The target is the tail completion protein gp17 from Propionivibrio sp.

Target sequence: MSAESDVYAALSGFSGLTAIVGTAIYPDVLPEKTPYPAVVFARVRTEPVISISNVYFGADVGLQVSCWGESRTEVDAAAVQADAALKASGILPTGRQSGYDPDAGLYAAVIDTEIFEQP

Starting minibinder: GPSMPRVIIEPIVNMRTGRVVNLRIILEEDGEGRELSEEEVRRLLGVDLSRYDLDKLTRRDVEEIALEAVRNLAARGRPIRVVVKTRLILL

The two are predicted to dock like this:
């Protein structure tokens, strides 16, 4: 299965997160009329792995899980739950960043993950 | 390591639409990167970008370009890493 489907399942199946964001867990981009707070998961890195026999083993995949919203407190709360959701599914967070997009007026909390994706 | 070159395939993607709006292919050597031309991509990576409609390039196309490059380099015995790094932008 894809890295994206694994992350979606981890996030959408975690009641701590869905209590905050409901069903607002989206691939790639925020919808035009996003109900905040919301979560986006997006593939941001792929490194293919080839054996010495030139056989494709799969890929090291970086997925970003981003929590967006109009309140710093609520975004940070969502990020705590997203982190817990990933860990509960055995997906290791490898980095965390906070931000604010002044053009959109939105706070962000970004969680980096690394997933090995089977062919 | 610092002596190992790396190829970065960087699709630039519109966050609102998910559309690939540009593709950069960068050879990184000794911490310095330079963007490769289509001719250099063909010569160095064995990938013919003219096979793709760059106006309709998909993320799947980018992943396939990366895999083709990796396979070609491995077949030549070249220990060059290939990585796709997506740059998300707002428009």
């Amino acid at each position: 299965m894809s890295a994206e489907s694994d992350v979606y399942a981890a996030l959408s199946g975690f009641s701590g997160l869905t209590a905050i964001v409901g069903t607002a867990i989206y691939p790639d981009v925020l919808p035009e009329k996003t109900p905040y707070p919301a979560v986006v998961f997006a593939r941001v890195r792929t490194e293919p792995v080839i054996s010495i026999s030139n056989v494709y083993f799969g890929a090291d995949v970086g997925l970003q899980v981003s929590c967006w919203g109009e309140s710093r407190t609520e975004v940070d709360a969502a990020a705590v739950q997203a982190d817990a959701a990933l860990k509960a599914s055995g997906i290791l967070p490898t980095g965390r960043q906070s931000g604010y997009d002044p053009d959109a007026g939105l706070y962000a909390a970004v969680i980096d993950t690394e997933i090995f994706e089977q062919p | 390591g610092p002596s190992m070159p790396r190829v970065i395939i960087e699709p630039i993607v519109n966050m609102r639409t998910g559309r690939v709006v540009n593709l950069r292919i960068i050879l990184e050597e000794d911490g310095e990167g330079r963007e490769l031309s289509e001719e250099e991509v063909r010569r160095l990576l064995g990938v013919d970008l003219s096979r793709y409609d760059l106006d309709k390039l998909t993320r799947r196309d980018v992943e396939e370009i990366a895999l083709e490059a990796v396979r070609n380099l491995a077949a030549r015995g070249r220990p060059i890493r290939v990585v796709v790094k997506t740059r998300l932008i707002l428009l």

All structures and binding outcomes described here were predicted by computer, and none was measured.

## Mutant 1

The binder received E63D and V83Y. Its helical Glu63 had hydrogen-bonded to target Thr46, and its strand residue Val83 had rested against target Arg45 and Glu47. The mutant came out behind the starting design, the initial reference, in the prediction. No reliable complex emerged. Aspartate may have been too short to reach Thr46, or tyrosine too bulky.

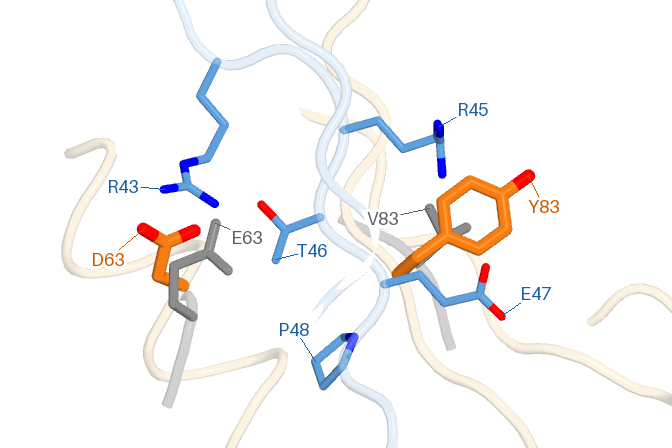
V83Y and E63D near target Arg45, Thr46 and Glu47, with old side chains gray, new ones orange and target residues blue. In every panel, a dashed line is a polar contact in that particular model; the description keeps to bonds found in a majority of the models.

## Mutant 2

E63A, R81A and V84E were combined. Binder Glu63 and Val84 had both hydrogen-bonded to target Thr46, Val84 through the backbone, while binder Arg81 had formed a salt bridge with target Glu47. Predicted affinity fell, and the binder's placement became uncertain. The alanines removed two polar partners at once, a plausible cause.

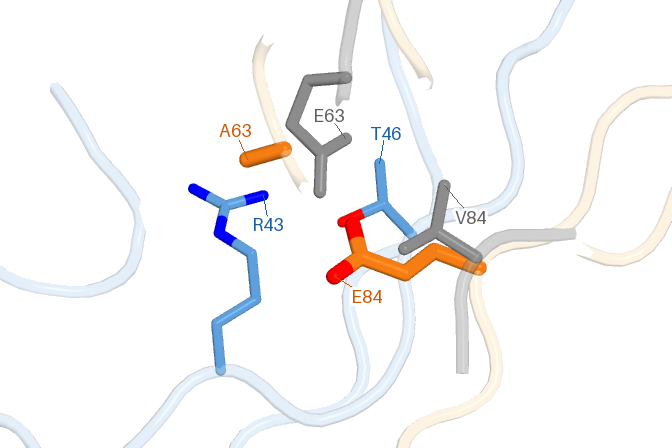
V84E and E63A beside target Arg43 and Thr46.

## Mutant 3

The replacements were N14I, R59L and V84Y. In the binder, Asn14 had lacked a steady contact, Arg59 had paired with target Asp28, and Val84 had lain against target Thr46. By the model, this mutant was less likely to bind, and it had no dependable pose. Leucine cannot form a salt bridge, which may have contributed.

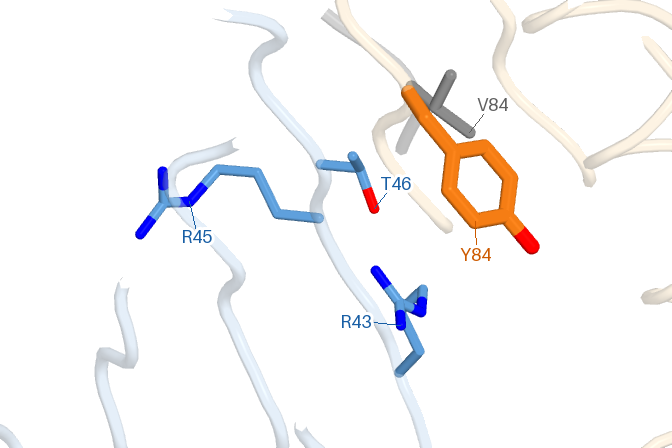
V84Y near target Arg43, Arg45 and Thr46.

## Mutant 4

N14V changed a binder residue without a lasting contact, and L88I changed one whose strand had leaned on target Val44. The pair ranked worse, with no trustworthy docking. Isoleucine branches closer to the backbone than leucine and may have fitted differently, though N14V could also have been responsible.

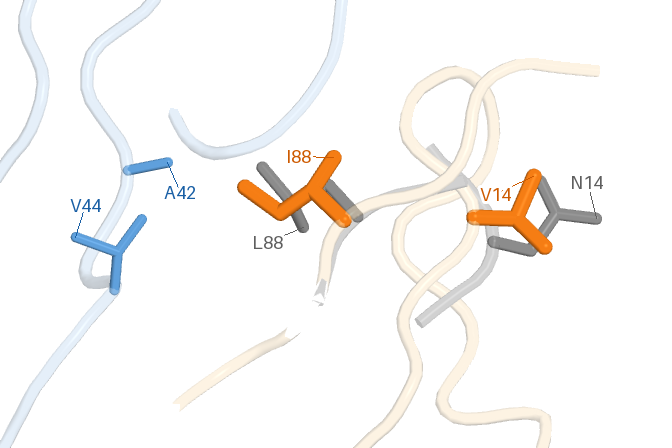
L88I and N14V, with target Ala42 and Val44.

## Mutant 5

Next came R71W, V84Y and T86N. Binder Arg71 had grazed target Ile50, Asn54 and Tyr56, while binder Val84 and Thr86 had made backbone hydrogen bonds to target Thr46 and Val44, respectively. The prediction put this mutant behind and left its position unresolved. Valine and threonine favor extended backbones, so replacing both may have disturbed the pairing with the target's strand.

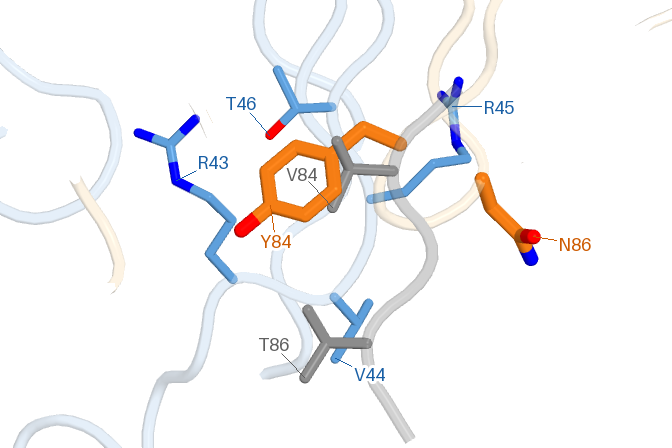
T86N and V84Y, laid onto the earlier design's pose, along target Arg43 to Thr46.

## Mutant 6

V41I and V70L altered the binder's two helices. Val41 had made no steady target contact, whereas Val70 had sat against target Pro48 and Ile50. Predicted affinity rose, and the mutant became the reference. Binder Leu70 kept the same partners and perhaps covered this hydrophobic patch more fully. Binder Ile41 stayed off the interface, although an indirect contribution remained possible.

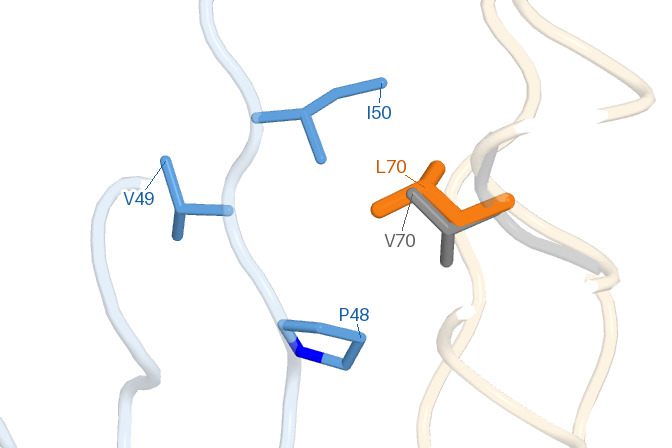
V70L beside target Pro48, Val49 and Ile50.

## Mutant 7

L54W, R60E and I80L replaced two loop residues and one helical residue of the binder, none in steady contact with the target. This mutant came out far ahead in the prediction, and all three replacements were carried into the new reference.

The new side chains made no steady target contacts either. Elsewhere, however, binder Met15 gained a backbone hydrogen bond with target Leu30 and a contact with target Val40, and binder Arg16 hydrogen-bonded to the Leu30 backbone. The replacements may have shifted the fold and seated this loop better, but the contacts did not show how, or which one mattered.

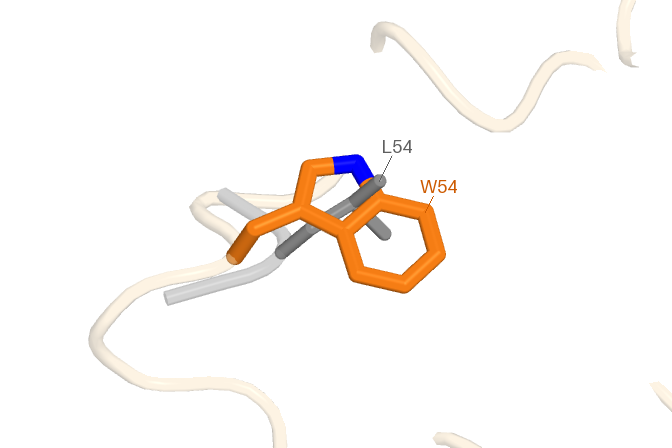
L54W, with no target residue close enough to be drawn.

## Mutant 8

L67A, R81Y and L90I were made together. Binder Leu67 had touched target Tyr56, and binder Leu90 had nestled among target Leu30, Trp68 and Asp101. Binder Arg81 had bridged to target Glu47, close to the like charge of target Arg45. The mutant ranked far worse, without a credible pose. Losing both a salt bridge and hydrophobic bulk may have outweighed any relief of repulsion.

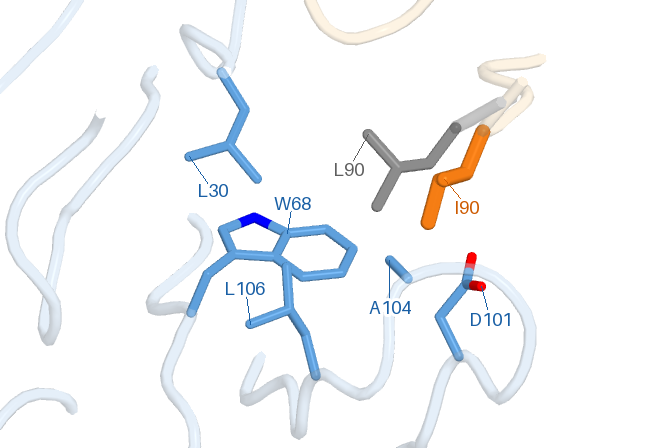
L90I, laid onto the earlier design's pose, near target Leu30, Trp68 and Asp101.

## Mutant 9

This mutant carried R16D, I41A and V84I. Binder Arg16 had hydrogen-bonded to the backbone of target Leu30 and Pro31 and lain against Glu32. Binder Ile41 had lacked a steady contact, and binder Val84 had paired with the backbone of target Thr46. Predicted affinity fell sharply.

Ile84 kept that bond and added packing against Thr46, but Asp16 held no steady contact, and binder Met15 lost target Leu30, Val40 and Trp68. Aspartate cannot donate arginine's hydrogen bonds, so the loop had probably lost an anchor.

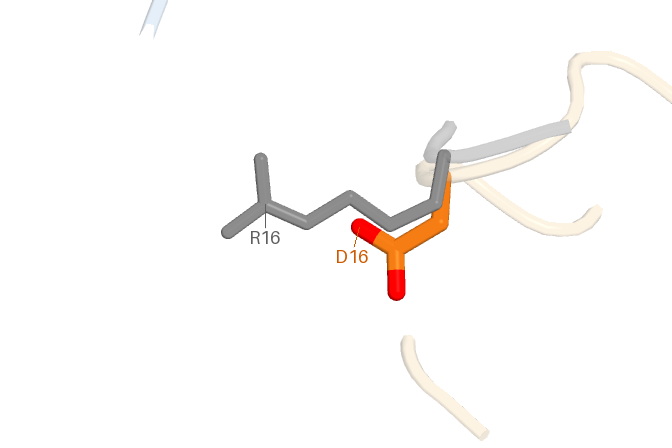
R16D, with the old binder laid onto the new pose and no target residue close enough to be drawn.

## Mutant 10

The binder took L67Y, R71L and V82L. Leu67 had rested on target Tyr56, Arg71 had skimmed target Ile50 and Asn54 to Tyr56, and Val82 had brushed target Thr46 to Pro48. The model judged binding much less likely and could not place the binder securely. The larger side chains at 67 and 82 may have crowded the interface.

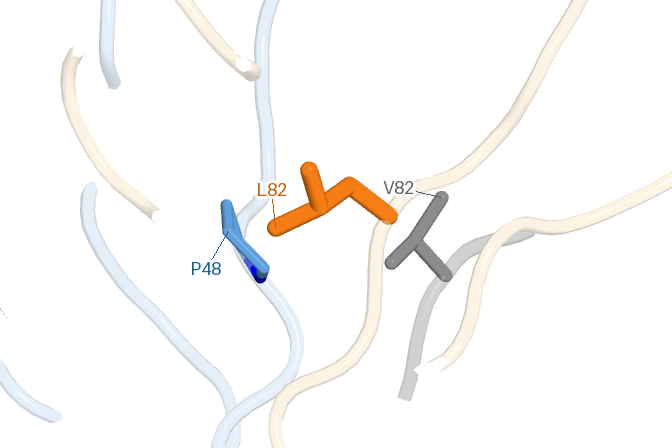
V82L beside target Pro48.

## Mutant 11

R16Q and R81Y replaced two binder arginines, the first bonded to the backbone of target Leu30 and Pro31, the second paired with target Glu47. The result ranked far worse, and no convincing complex formed. Glutamine can donate hydrogen bonds but is shorter and uncharged, so two separate anchors may have weakened together.

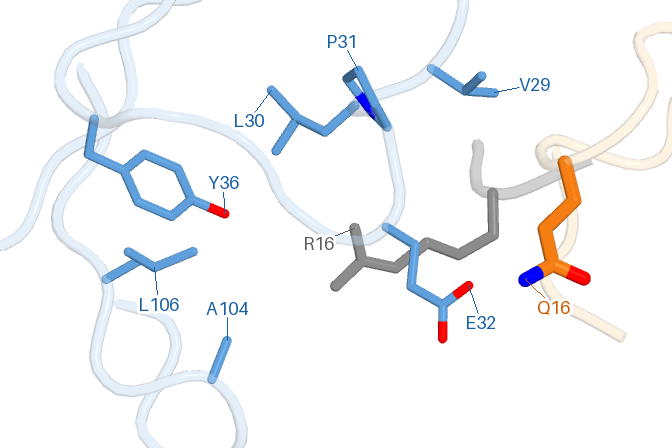
R16Q near target Leu30, Pro31 and Glu32.

## Mutant 12

R16I, R71M and R81Y changed those same binder arginines and a third, which had lightly touched the target around Ile50 and Tyr56. In the prediction the mutant fell far behind, its pose in doubt. An isoleucine side chain offers no hydrogen bonds, so the target's Leu30 loop had presumably lost a partner.

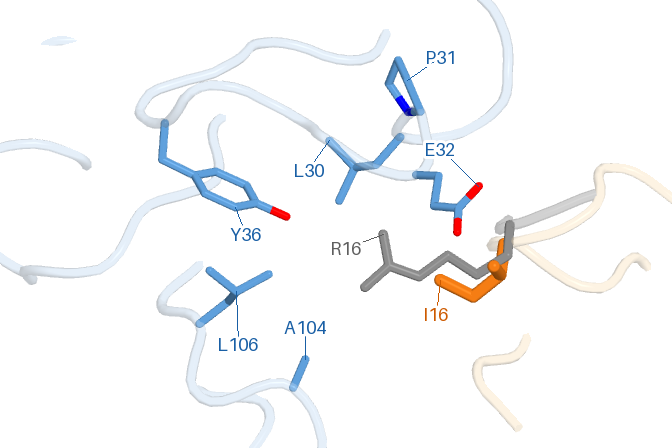
R16I facing target Leu30, Pro31 and Glu32.

## Mutant 13

R16N was paired with A74R. Binder Arg16 had held target Leu30 to Glu32, while helical Ala74 had only just reached target Ile50 and Asn54. Predicted affinity dropped steeply.

Binder Arg74 now lay against Ile50, and binder Glu63 gained a salt bridge with target Arg43. Yet Asn16 merely grazed target Val29, and binder Met15 again lost Leu30, Val40 and Trp68. As with aspartate, a short side chain at 16 apparently released the loop, and the gains did not compensate.

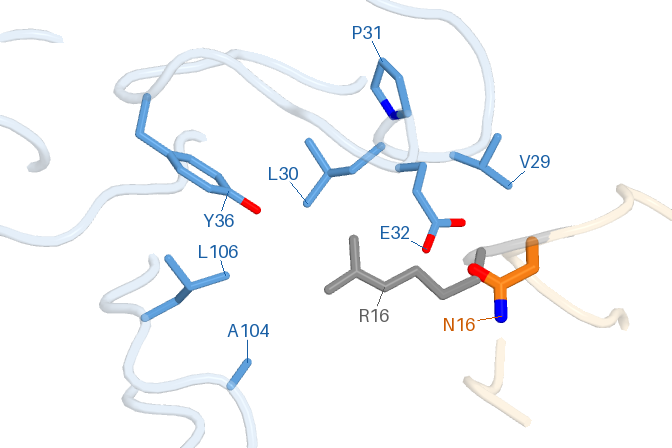
R16N near target Val29 to Glu32.

## Mutant 14

L67I, L70M and L90D replaced three binder leucines. Leu67 had contacted target Tyr56, Leu70 target Pro48 and Ile50, and Leu90 target Leu30, Trp68 and Asp101. This combination was much less likely to bind, by the model, and gave no settled pose. Binder Asp90 would have brought negative charge near Asp101 and two hydrophobic side chains, one possible explanation.

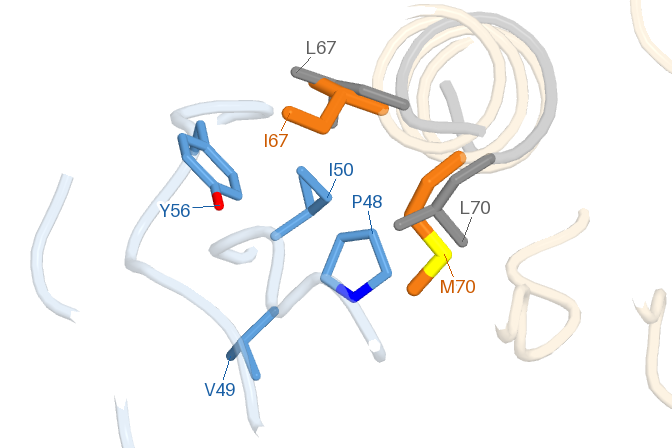
L70M and L67I near target Pro48, Ile50 and Tyr56.

## Mutant 15

V84L and L88I altered binder strand residues that had met target Thr46 and Val44, respectively. The mutant ranked far worse, with an unreliable pose. Both replacements preserved hydrophobicity but moved a branch point, suggesting that shape mattered here. L88I had also appeared in mutant 4, but never alone.

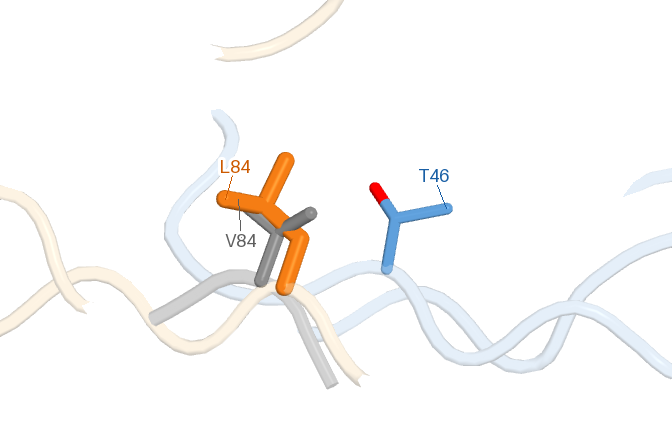
V84L beside target Thr46.

## Mutant 16

The replacements were L67R, V82I and T86I. Binder Leu67 had leaned on target Tyr56, Val82 had lightly touched target Thr46 to Pro48, and Thr86 had bonded to and rested on target Val44. The prediction placed this mutant far behind and offered no firm pose. A charge at hydrophobic position 67, or the lost hydroxyl at 86, may have been costly.

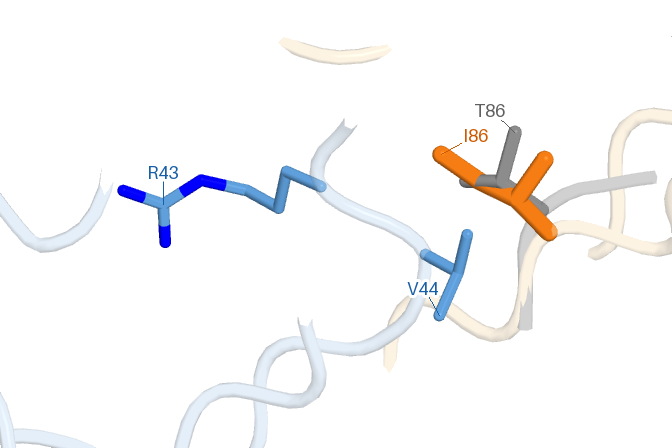
T86I beside target Arg43 and Val44.

## Mutant 17

E63L, L70I and R81P were introduced. Binder Glu63 had hydrogen-bonded to target Thr46, Leu70 had covered target Pro48 and Ile50, and Arg81 had paired with target Glu47. Predicted affinity fell a long way, and the docking was uncertain. Neither leucine nor proline could supply the former polar interactions, and proline may also have strained the loop.

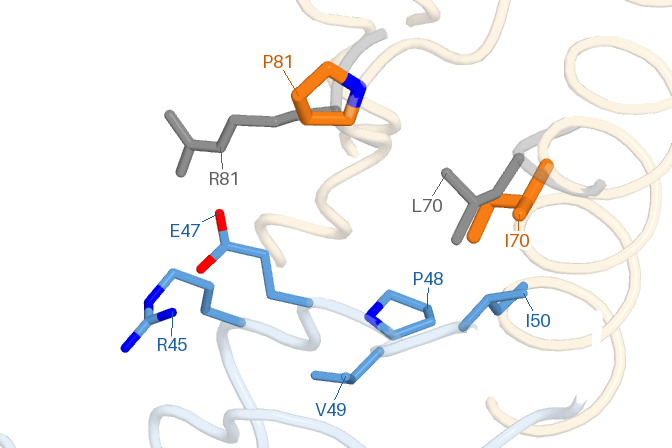
L70I and R81P near target Arg45, Glu47, Pro48 and Ile50.

## The resulting design

Mutant 7 was the best overall, carrying V41I, L54W, R60E, V70L and I80L. It ranked far better than the start, with a confidently predicted interface.

Final sequence: GPSMPRVIIEPIVNMRTGRVVNLRIILEEDGEGRELSEEEIRRLLGVDLSRYDWDKLTREDVEEIALEALRNLAARGRPLRVVVKTRLILL

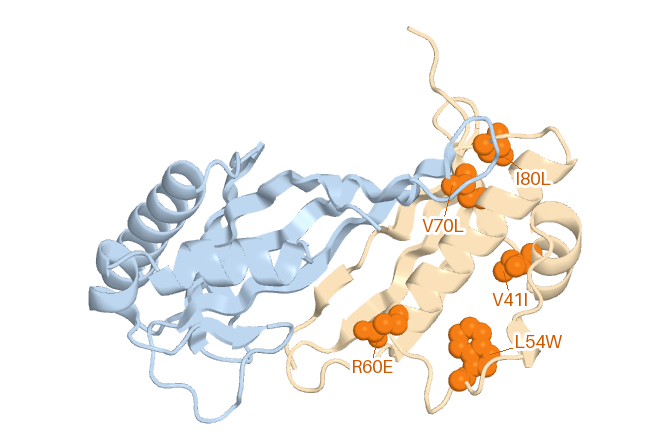
The whole final complex, with the target pale blue, the binder pale orange and side chains that differ from the start as orange spheres.

The predictions favored a binder that paired its backbone with target Val44 and Thr46 through Thr86 and Val84, flanked by hydrophobic Val83 and Leu88. They also favored a loop seated on target Leu30, with a long hydrogen-bond donor, arginine, at binder position 16 and Met15 against target Val40 and Trp68.

Binder leucines at 67, 70 and 90 suited target Tyr56, the Pro48 and Ile50 patch, and the Leu30 and Trp68 patch, respectively. Polar contacts came from binder Arg59 to target Asp28, Glu63 to Thr46, and Arg81 to Glu47.

The predictions argued against shortening binder Arg16, removing those polar partners, or reshaping the contacting leucines and strand residues, while replacements away from the interface could help considerably. Because every mutant combined replacements, these preferences remain inferences about individual positions.